# Supplementary Note: Residue Swaps in a Minibinder to an S24 Family Peptidase

The target is an S24 family peptidase from Burkholderiales.

Target sequence: MPTSEASNAVVPASVELTGPPEGYIRLEHLSAQPSMGHGAVVDELEQVVQHLDVLERWVREEVGSVDAQRIKMLTAKGRSMWPAINHRDLVFVDVAQRAIDAPGIYVVDVAGRLLLKKALILANGTLILRSENQVEFPDEERYDLAKEGDTITICGKVLAWWSLRKG

Starting binder sequence: MSSSSSSSVTYILDIRPTSSDGRLVEIEITFDYSEDDGEVTASWSVEPLEDGEEPDEEDYEYARGLAEINKEAFLSLFREDRAEQ

Folding the sequences together gives this model.
Amino acid sequence: MPTSEASNAVVPASVELTGPPEGYIRLEHLSAQPSMGHGAVVDELEQVVQHLDVLERWVREEVGSVDAQRIKMLTAKGRSMWPAINHRDLVFVDVAQRAIDAPGIYVVDVAGRLLLKKALILANGTLILRSENQVEFPDEERYDLAKEGDTITICGKVLAWWSLRKG
Amino acid sequence: MSSSSSSSVTYILDIRPTSSDGRLVEIEITFDYSEDDGEVTASWSVEPLEDGEEPDEEDYEYARGLAEINKEAFLSLFREDRAEQ
Repeated sequence: MPTSEASNAVVPASVELTGPPEGYIRLEHLSAQPSMGHGAVVDELEQVVQHLDVLERWVREEVGSVDAQRIKMLTAKGRSMWPAINHRDLVFVDVAQRAIDAPGIYVVDVAGRLLLKKALILANGTLILRSENQVEFPDEERYDLAKEGDTITICGKVLAWWSLRKG
Repeated sequence: MSSSSSSSVTYILDIRPTSSDGRLVEIEITFDYSEDDGEVTASWSVEPLEDGEEPDEEDYEYARGLAEINKEAFLSLFREDRAEQ
């Protein structure tokens, strides 16, 4: 029923320079695509690809922080977190979370490979990185952070995600 | 004869609105895109879980606002996904 009067006569660039609409926050979508176990080398420079304006109350309640300098969006790559997070899902990451203080899903750089994994630290200081998809990706990685910490960077904690599906 | 010059894409976003019972609300955001003239239109719908509560006014406002405000960003994501096929 809807008849949209589609038009490319969008408001000029001055509208693009304004901040987000009232009640929204503007979150950056970064170029990095964290992936599972395949050794694609990723540039350490993360570039903003675009932004999304998201309702502030939703972010506060479902993501847990409305700090746009902390909360970044990334596109997930691969199947290793299936069925929790699928290929091309948009994940909301708290990039100020630079340590694993609780079990959860984290973005981790291991020797230049940007990974999206379930992570936890055992009582003895061992970092464990695991895939959700244990059928296809049953291996886990274990690291002694006291000895191997130079090659490991905790880039952020995944707080929420959106599933992108083709119709 | 149906036109083959237009493409459409549906982005289904699983979000949990701020309802008191924490129900999952599935929000379908549809973008219609024509490669012939580059015209983009957007529409939205909200489909609650089968046995869940009806979406409230804030759920609809969120879905409409998200689609209208971010149509270029979602179109870019659609183009990247198409290129991967």

Every structure and binding outcome below is a model prediction, not a measurement, and experiments might show something different.

## Strand 1 and the far end of the helix

Versus the parent sequence, here the starting binder, T10->Y/Y11->W/Q85->W was predicted to bind far worse, so the parent was kept. In the parent, the binder's Y11, on its first strand, lay against the target's L164. T10 beside it lightly touched R165, K166 and G167, and Q85, at the chain's end, grazed K166. The model could not place the triple variant reliably, so its new contacts cannot be read. Three bulky aromatic rings may simply have been too much to fit, though the swaps were not tested apart.

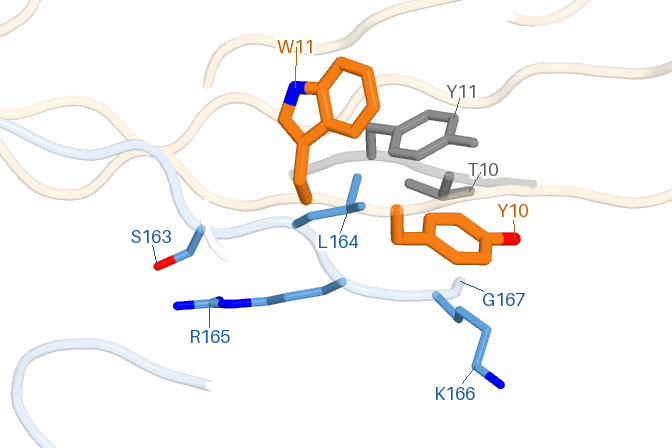
Close-up of T10->Y/Y11->W on the parent's pose, with the old side chains gray, the new ones orange and the target's S163, L164, R165, K166 and G167 blue. Only one of the repeated predictions is pictured each time, with dashes for its possible hydrogen bonds; the text follows the consensus of the predictions, so the two can differ.

It seems that T10->L/E61->M/E80->Y, when placed in the same parent sequence, was strongly unfavorable to predicted binding, and it was not carried forward. T10 made only slight contact with the target's R165, K166 and G167, and E61 on the helix had no steady partner. E80, further along the helix, formed a salt bridge with the target's R88. The variant had no trustworthy pose. Tyrosine at 80 has no negative charge to offer R88, which probably contributed, but the three swaps cannot be separated.

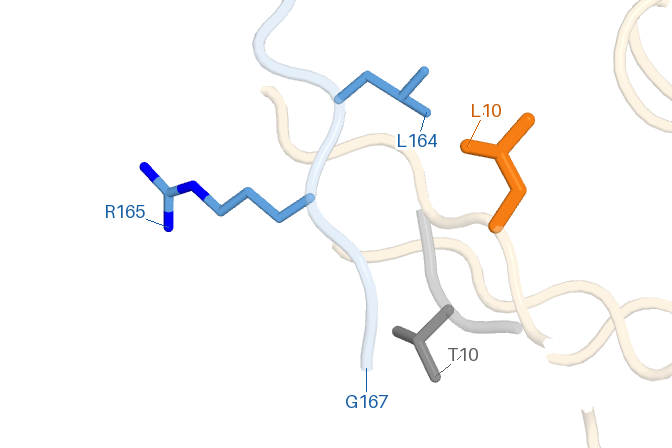
Close-up of T10->L on the parent's pose, with the target's L164, R165 and G167.

There is reason to expect that L77->Q makes binding to the target much weaker, according to the model, and the parent sequence again stayed in place. L77 sits late in the helix, where its greasy side chain rested against the target's L90. With glutamine there, the model no longer settled on a dependable arrangement. This was a single swap, so the predicted loss belongs to it alone. The likely reason is polarity: an amide is a poor companion for a leucine.

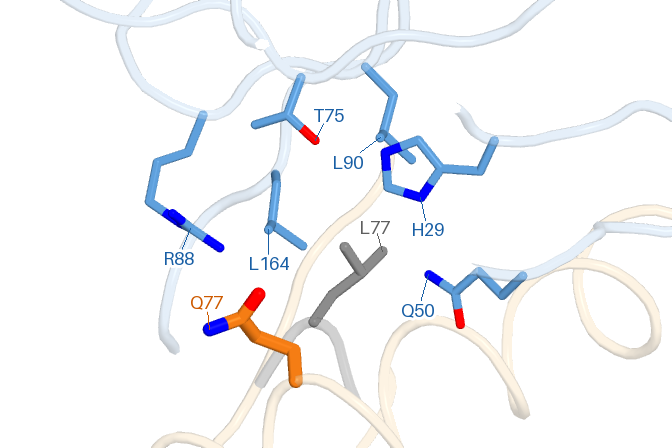
Close-up of L77->Q on the parent's pose, with the target's H29, Q50, T75, R88, L90 and L164.

## Strand 2 and helix position 62

For the D36->E variant, the predicted binding affinity held steady, and the parent sequence was retained. D36 lies on the binder's second strand and had no steady contact with the target; neither did E36. Both residues carry a negative charge and differ only by a slightly longer side chain. With no target residue in reach, there was little for the swap to change.

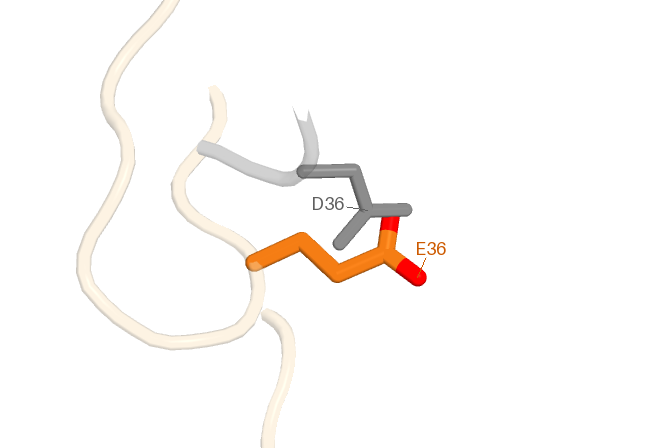
Close-up of D36->E, where no target residue is close enough to be drawn.

When Y62->F was put into the binder, predicted affinity for the target rose, and this design became the new parent sequence. Position 62 is on the helix, facing the target's L55 and W58, and the ring met both residues before and after. What the swap removed was a polar hydroxyl, and a wholly nonpolar ring probably suits these neighbors better. The pose also shifted, and the binder lost D81's packing against K166 and E84's salt bridge with R88. The predicted gain came despite those losses.

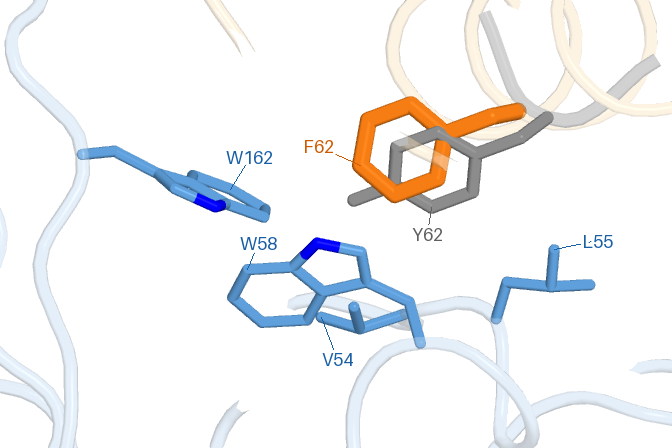
Close-up of Y62->F, with the target's V54, L55, W58 and W162.

## The middle of strand 1 and the helix face

As for D14->N/I15->V/A73->K, the binder ended up with far worse predicted binding, and the F62 parent was kept. On strand 1, D14 had formed a salt bridge with the target's R165, while I15 lay against W58 and W162. On the helix, A73 was a small contact against L52. The variant could not be placed with confidence. Asparagine cannot supply the charge that paired with R165, and lysine brings a charge to a leucine, so either may have hurt; the combination does not say which.

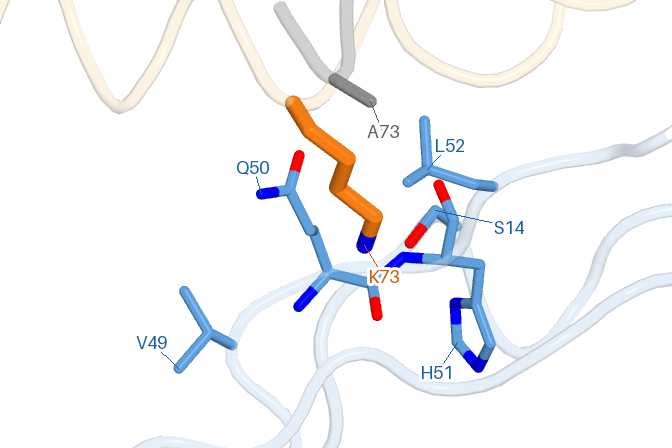
Close-up of A73->K on the parent's pose, with the target's S14, V49, Q50, H51 and L52.

Versus the parent sequence, G65->Y was predicted to bind far worse, and it was dropped. G65 is on the helix, one turn after F62 and with only a light touch on the target's Y24. Glycine has no side chain, so tyrosine introduced a large ring into a close-fitting spot, and no reliable pose emerged. A plausible reading is that the ring lacked room in this particular sequence, with the neighboring residues as they were.

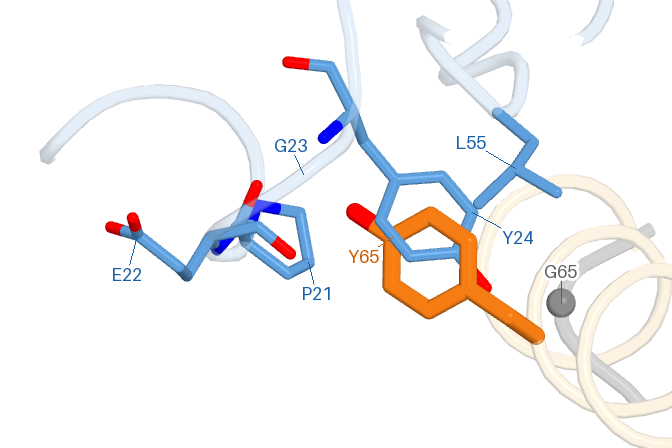
Close-up of G65->Y on the parent's pose, with the target's P21, E22, G23, Y24 and L55.

It seems that R16->P, when placed in the parent sequence, was favorable to predicted binding, and it was carried forward alongside F62. R16, near the end of strand 1, had only brushed the target's W58 and E62. P16 instead packed against two tryptophans, W58 and W162. A compact nonpolar side chain probably suits those large aromatic surfaces better than a charged one. Elsewhere, S20 gained a hydrogen bond to R57, although R23 and R82 now sat near the like-charged R57 and K166.

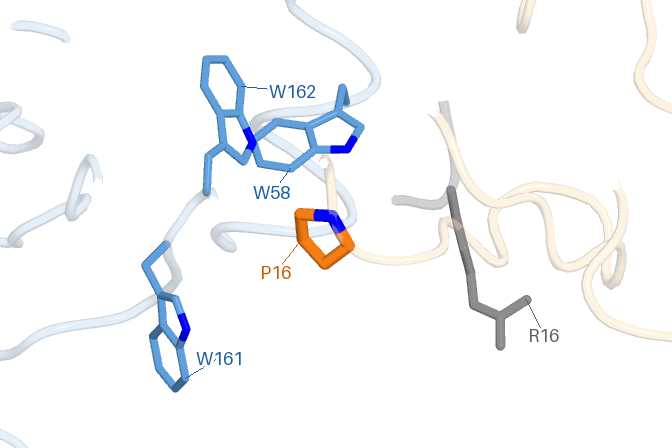
Close-up of R16->P, with the old binder laid onto the new pose and the target's W58, W161 and W162.

## Helix positions 66 and 74

There is reason to expect that L66->I makes binding to the target much weaker, again as a prediction, so the parent sequence with F62 and P16 stayed. Both L66 and I66 packed against the target's W162. The variant even gained a salt bridge between E84 and R88, but lost T10's packing against G167 and S20's hydrogen bond to R57. R23 also moved away from R57, which should have relieved repulsion. The two side chains are equally greasy and equal in size, so these contacts do not fully account for so large a predicted drop.

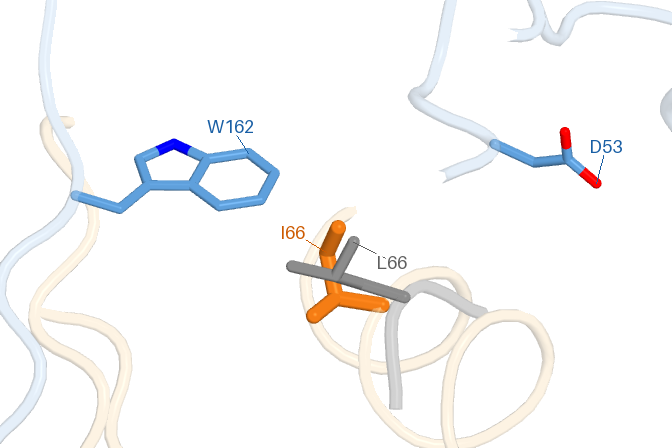
Close-up of L66->I, with the target's D53 and W162.

For the F74->Y variant, the predicted binding affinity declined sharply, and the parent was unchanged. F74, on the helix, had packed against the target's L52. Tyrosine keeps the ring but adds a hydroxyl, and the model found no dependable pose for it. Placing that polar group beside a leucine is a likely cost.

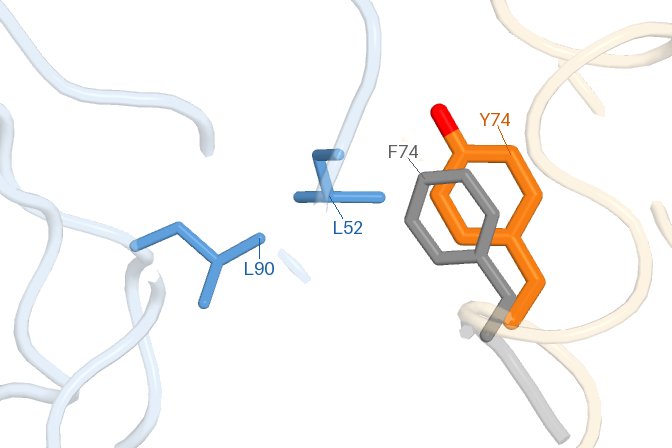
Close-up of F74->Y, with the target's L52 and L90.

## The strand 1 pairing edge and the helix end

When T10->S/D14->E/R82->V was put into the binder, predicted affinity for the target fell far, and none of it was kept. S10 preserved the backbone pairing with the target's G167 but not T10's side-chain packing there. E14 preserved both the backbone pairing with S163 and the salt bridge with R165. V82 removed a like charge near K166, which might have been expected to help. Also gone were S20's hydrogen bond to R57 and E84's salt bridge with the target's K77. Losing threonine's extra methyl may have mattered, but the contacts do not single out a cause.

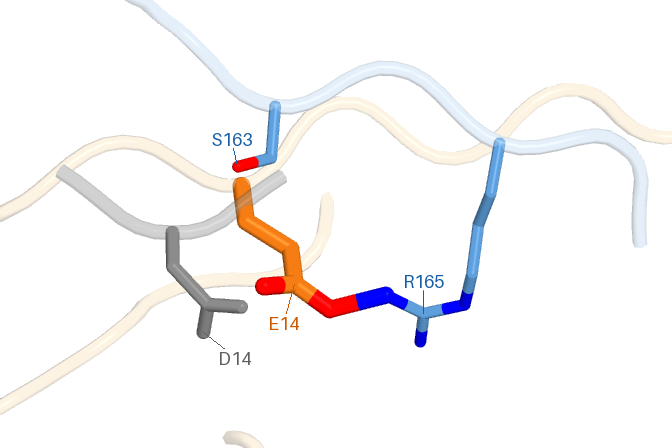
Close-up of D14->E, with the target's S163 and R165.

As for L77->Q, now tried in the F62 and P16 parent, the binder ended up with far worse predicted binding, and L77 was kept. In this parent, L77 packed against the target's Q50 as well as L90. The glutamine variant again had no trustworthy placement. The same inference holds as in the original sequence: a polar side chain poorly replaces a greasy one beside L90.

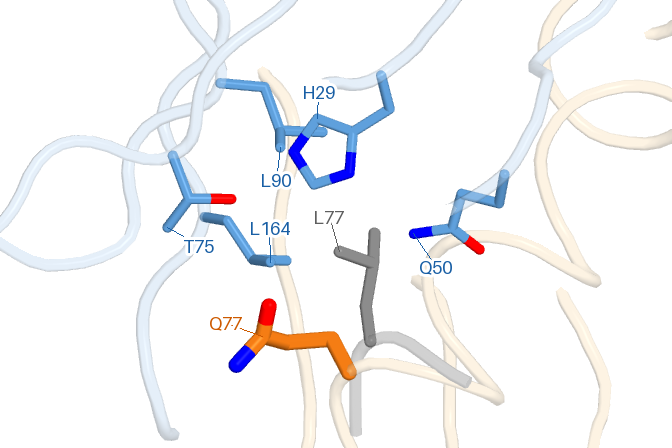
Close-up of L77->Q on the parent's pose, with the target's H29, Q50, T75, L90 and L164.

## The helix from 62 to 81

Versus the parent sequence, F62->I/I69->G/D81->E was predicted to bind far worse, and the parent stayed. F62 had packed against the target's L55 and W58, I69 against P21, Y24 and D53, and D81 had formed salt bridges with R88 and K166. The variant's pose was not reliable. Isoleucine gives up the aromatic ring and glycine gives up the whole side chain, so lost packing is a reasonable suspect. Glutamate at least keeps the charge at 81.

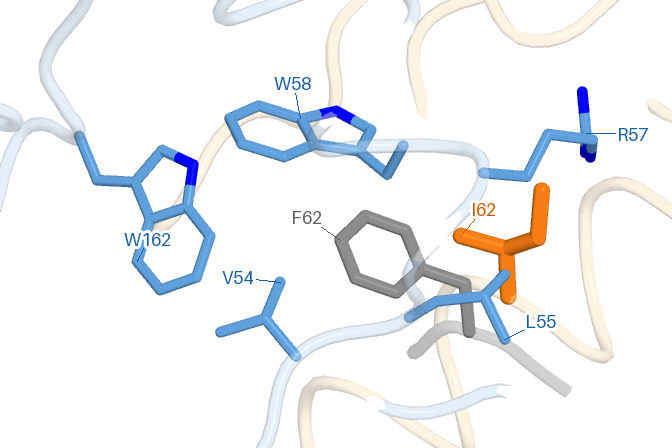
Close-up of F62->I on the parent's pose, with the target's V54, L55, R57, W58 and W162.

It seems that N70->L, when placed in the parent sequence, was strongly unfavorable to predicted binding, and N70 was retained. N70's side chain had hydrogen-bonded to the backbone of the target's D53 while packing near L52. L70 instead packed against L90 and L164, and the pose shifted. T18, E26 and F62 picked up new contacts, but D14 lost its backbone pairing with S163 and I15 its packing on W58. Leucine cannot make N70's hydrogen bond, which probably explains part of the predicted loss.

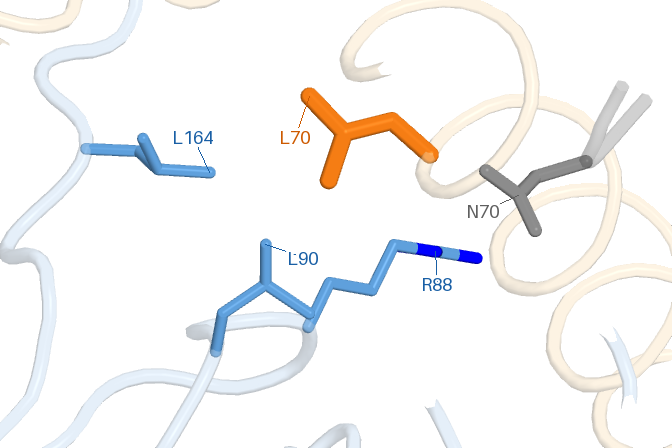
Close-up of N70->L, with the old binder laid onto the new pose and the target's R88, L90 and L164.

There is reason to expect that L13->A/E28->F/I69->K makes binding to the target much weaker, by the model's estimate, and it was not adopted. L13 on strand 1 had packed against the target's W162 and L164, E28 on strand 2 had formed a salt bridge with R165, and I69 had covered P21, Y24 and D53. No confident arrangement replaced them. Alanine offers less greasy surface and phenylalanine no charge, so both may have cost something, but the shares are unknown.

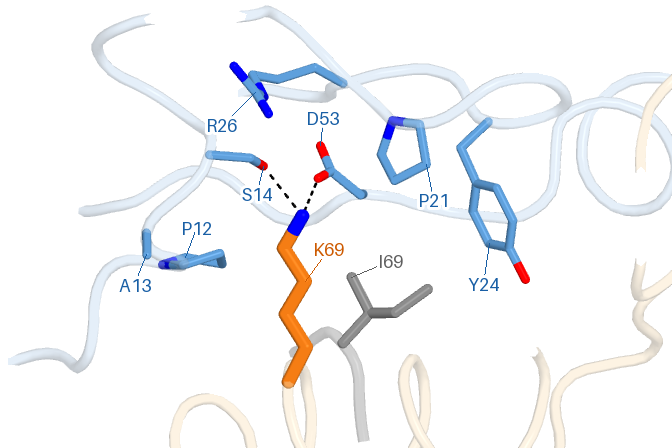
Close-up of I69->K, with the target's P12, A13, S14, P21, Y24, R26 and D53.

## Strand 1 and the helix together

For the P17->M/G65->Y/I69->Q variant, the predicted binding affinity improved, and it became the new parent sequence. M17 packed against the target's W58, where P17 had only grazed E62. Y65 took up the contacts with P21, Y24 and D53 that I69 had made, and added a hydrogen bond to D53. Q69 packed near L52 and D53 and hydrogen-bonded to D53's backbone. Polar groups beside D53 are a plausible source of the gain. G65->Y had failed in an earlier parent, so its partners may have made room for it, but the swaps were not separated.

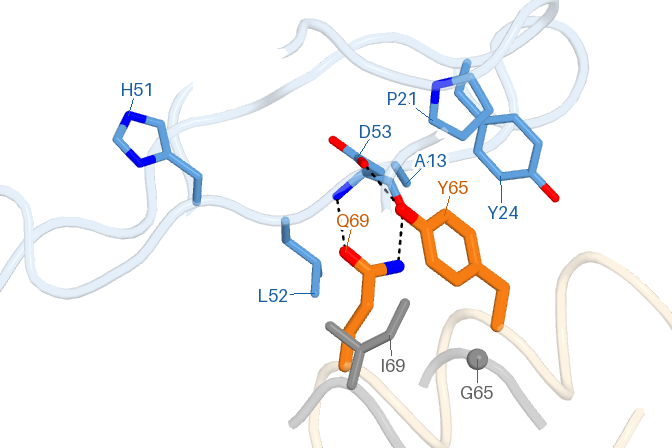
Close-up of G65->Y/I69->Q, with the old binder laid onto the new pose and the target's A13, P21, Y24, H51, L52 and D53.

## The best design and what this target wants

This was the overall best design, predicted to bind far better than the starting binder. It carries R16->P/P17->M/Y62->F/G65->Y/I69->Q.

Final binder sequence: MSSSSSSSVTYILDIPMTSSDGRLVEIEITFDYSEDDGEVTASWSVEPLEDGEEPDEEDYEFARYLAEQNKEAFLSLFREDRAEQ

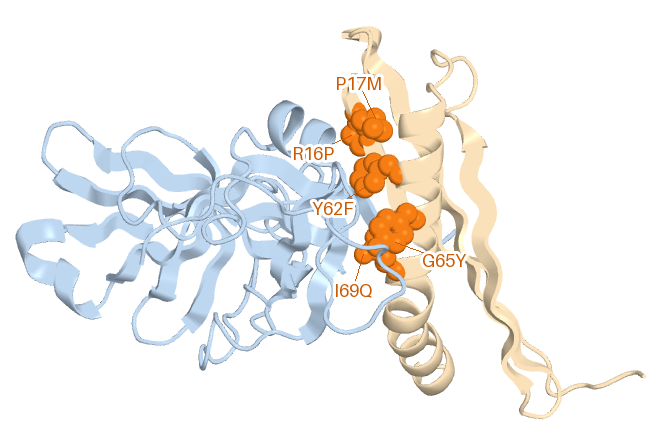
The whole final complex, with the target pale blue, the binder pale orange and the side chains that differ from the start shown as orange spheres.

The predictions favor a greasy helix face with polar groups placed only where the target can answer them. Phenylalanine at 62 was preferred to tyrosine against L55 and W58. Leucine at 66, phenylalanine at 74 and leucine at 77 each lost heavily in single swaps, even to close relatives, so they are best left alone.

Near D53, hydrogen-bonding side chains look useful. Asparagine at 70 was strongly preferred to leucine in the parent where it was tested. Tyrosine at 65 and glutamine at 69 succeeded together, alongside methionine at 17; tyrosine at 65 alone, in an earlier parent, did not.

On strand 1, a nonpolar residue at 16 suits the target's tryptophans, and methionine at 17 may add to that. Threonine at 10, leucine at 13 and aspartate at 14 are sensible to keep, although their replacements were tested only in combinations. Acids at 14, 28, 80 and 81 face the target's basic R165, R88 and K166, so keeping negative charge there is reasonable, if not proven position by position. Position 36, away from the target, tolerated a conservative swap.

What to avoid, on these predictions, is polarity beside L52 and L90, and bulky swaps made without adjusting their neighbors.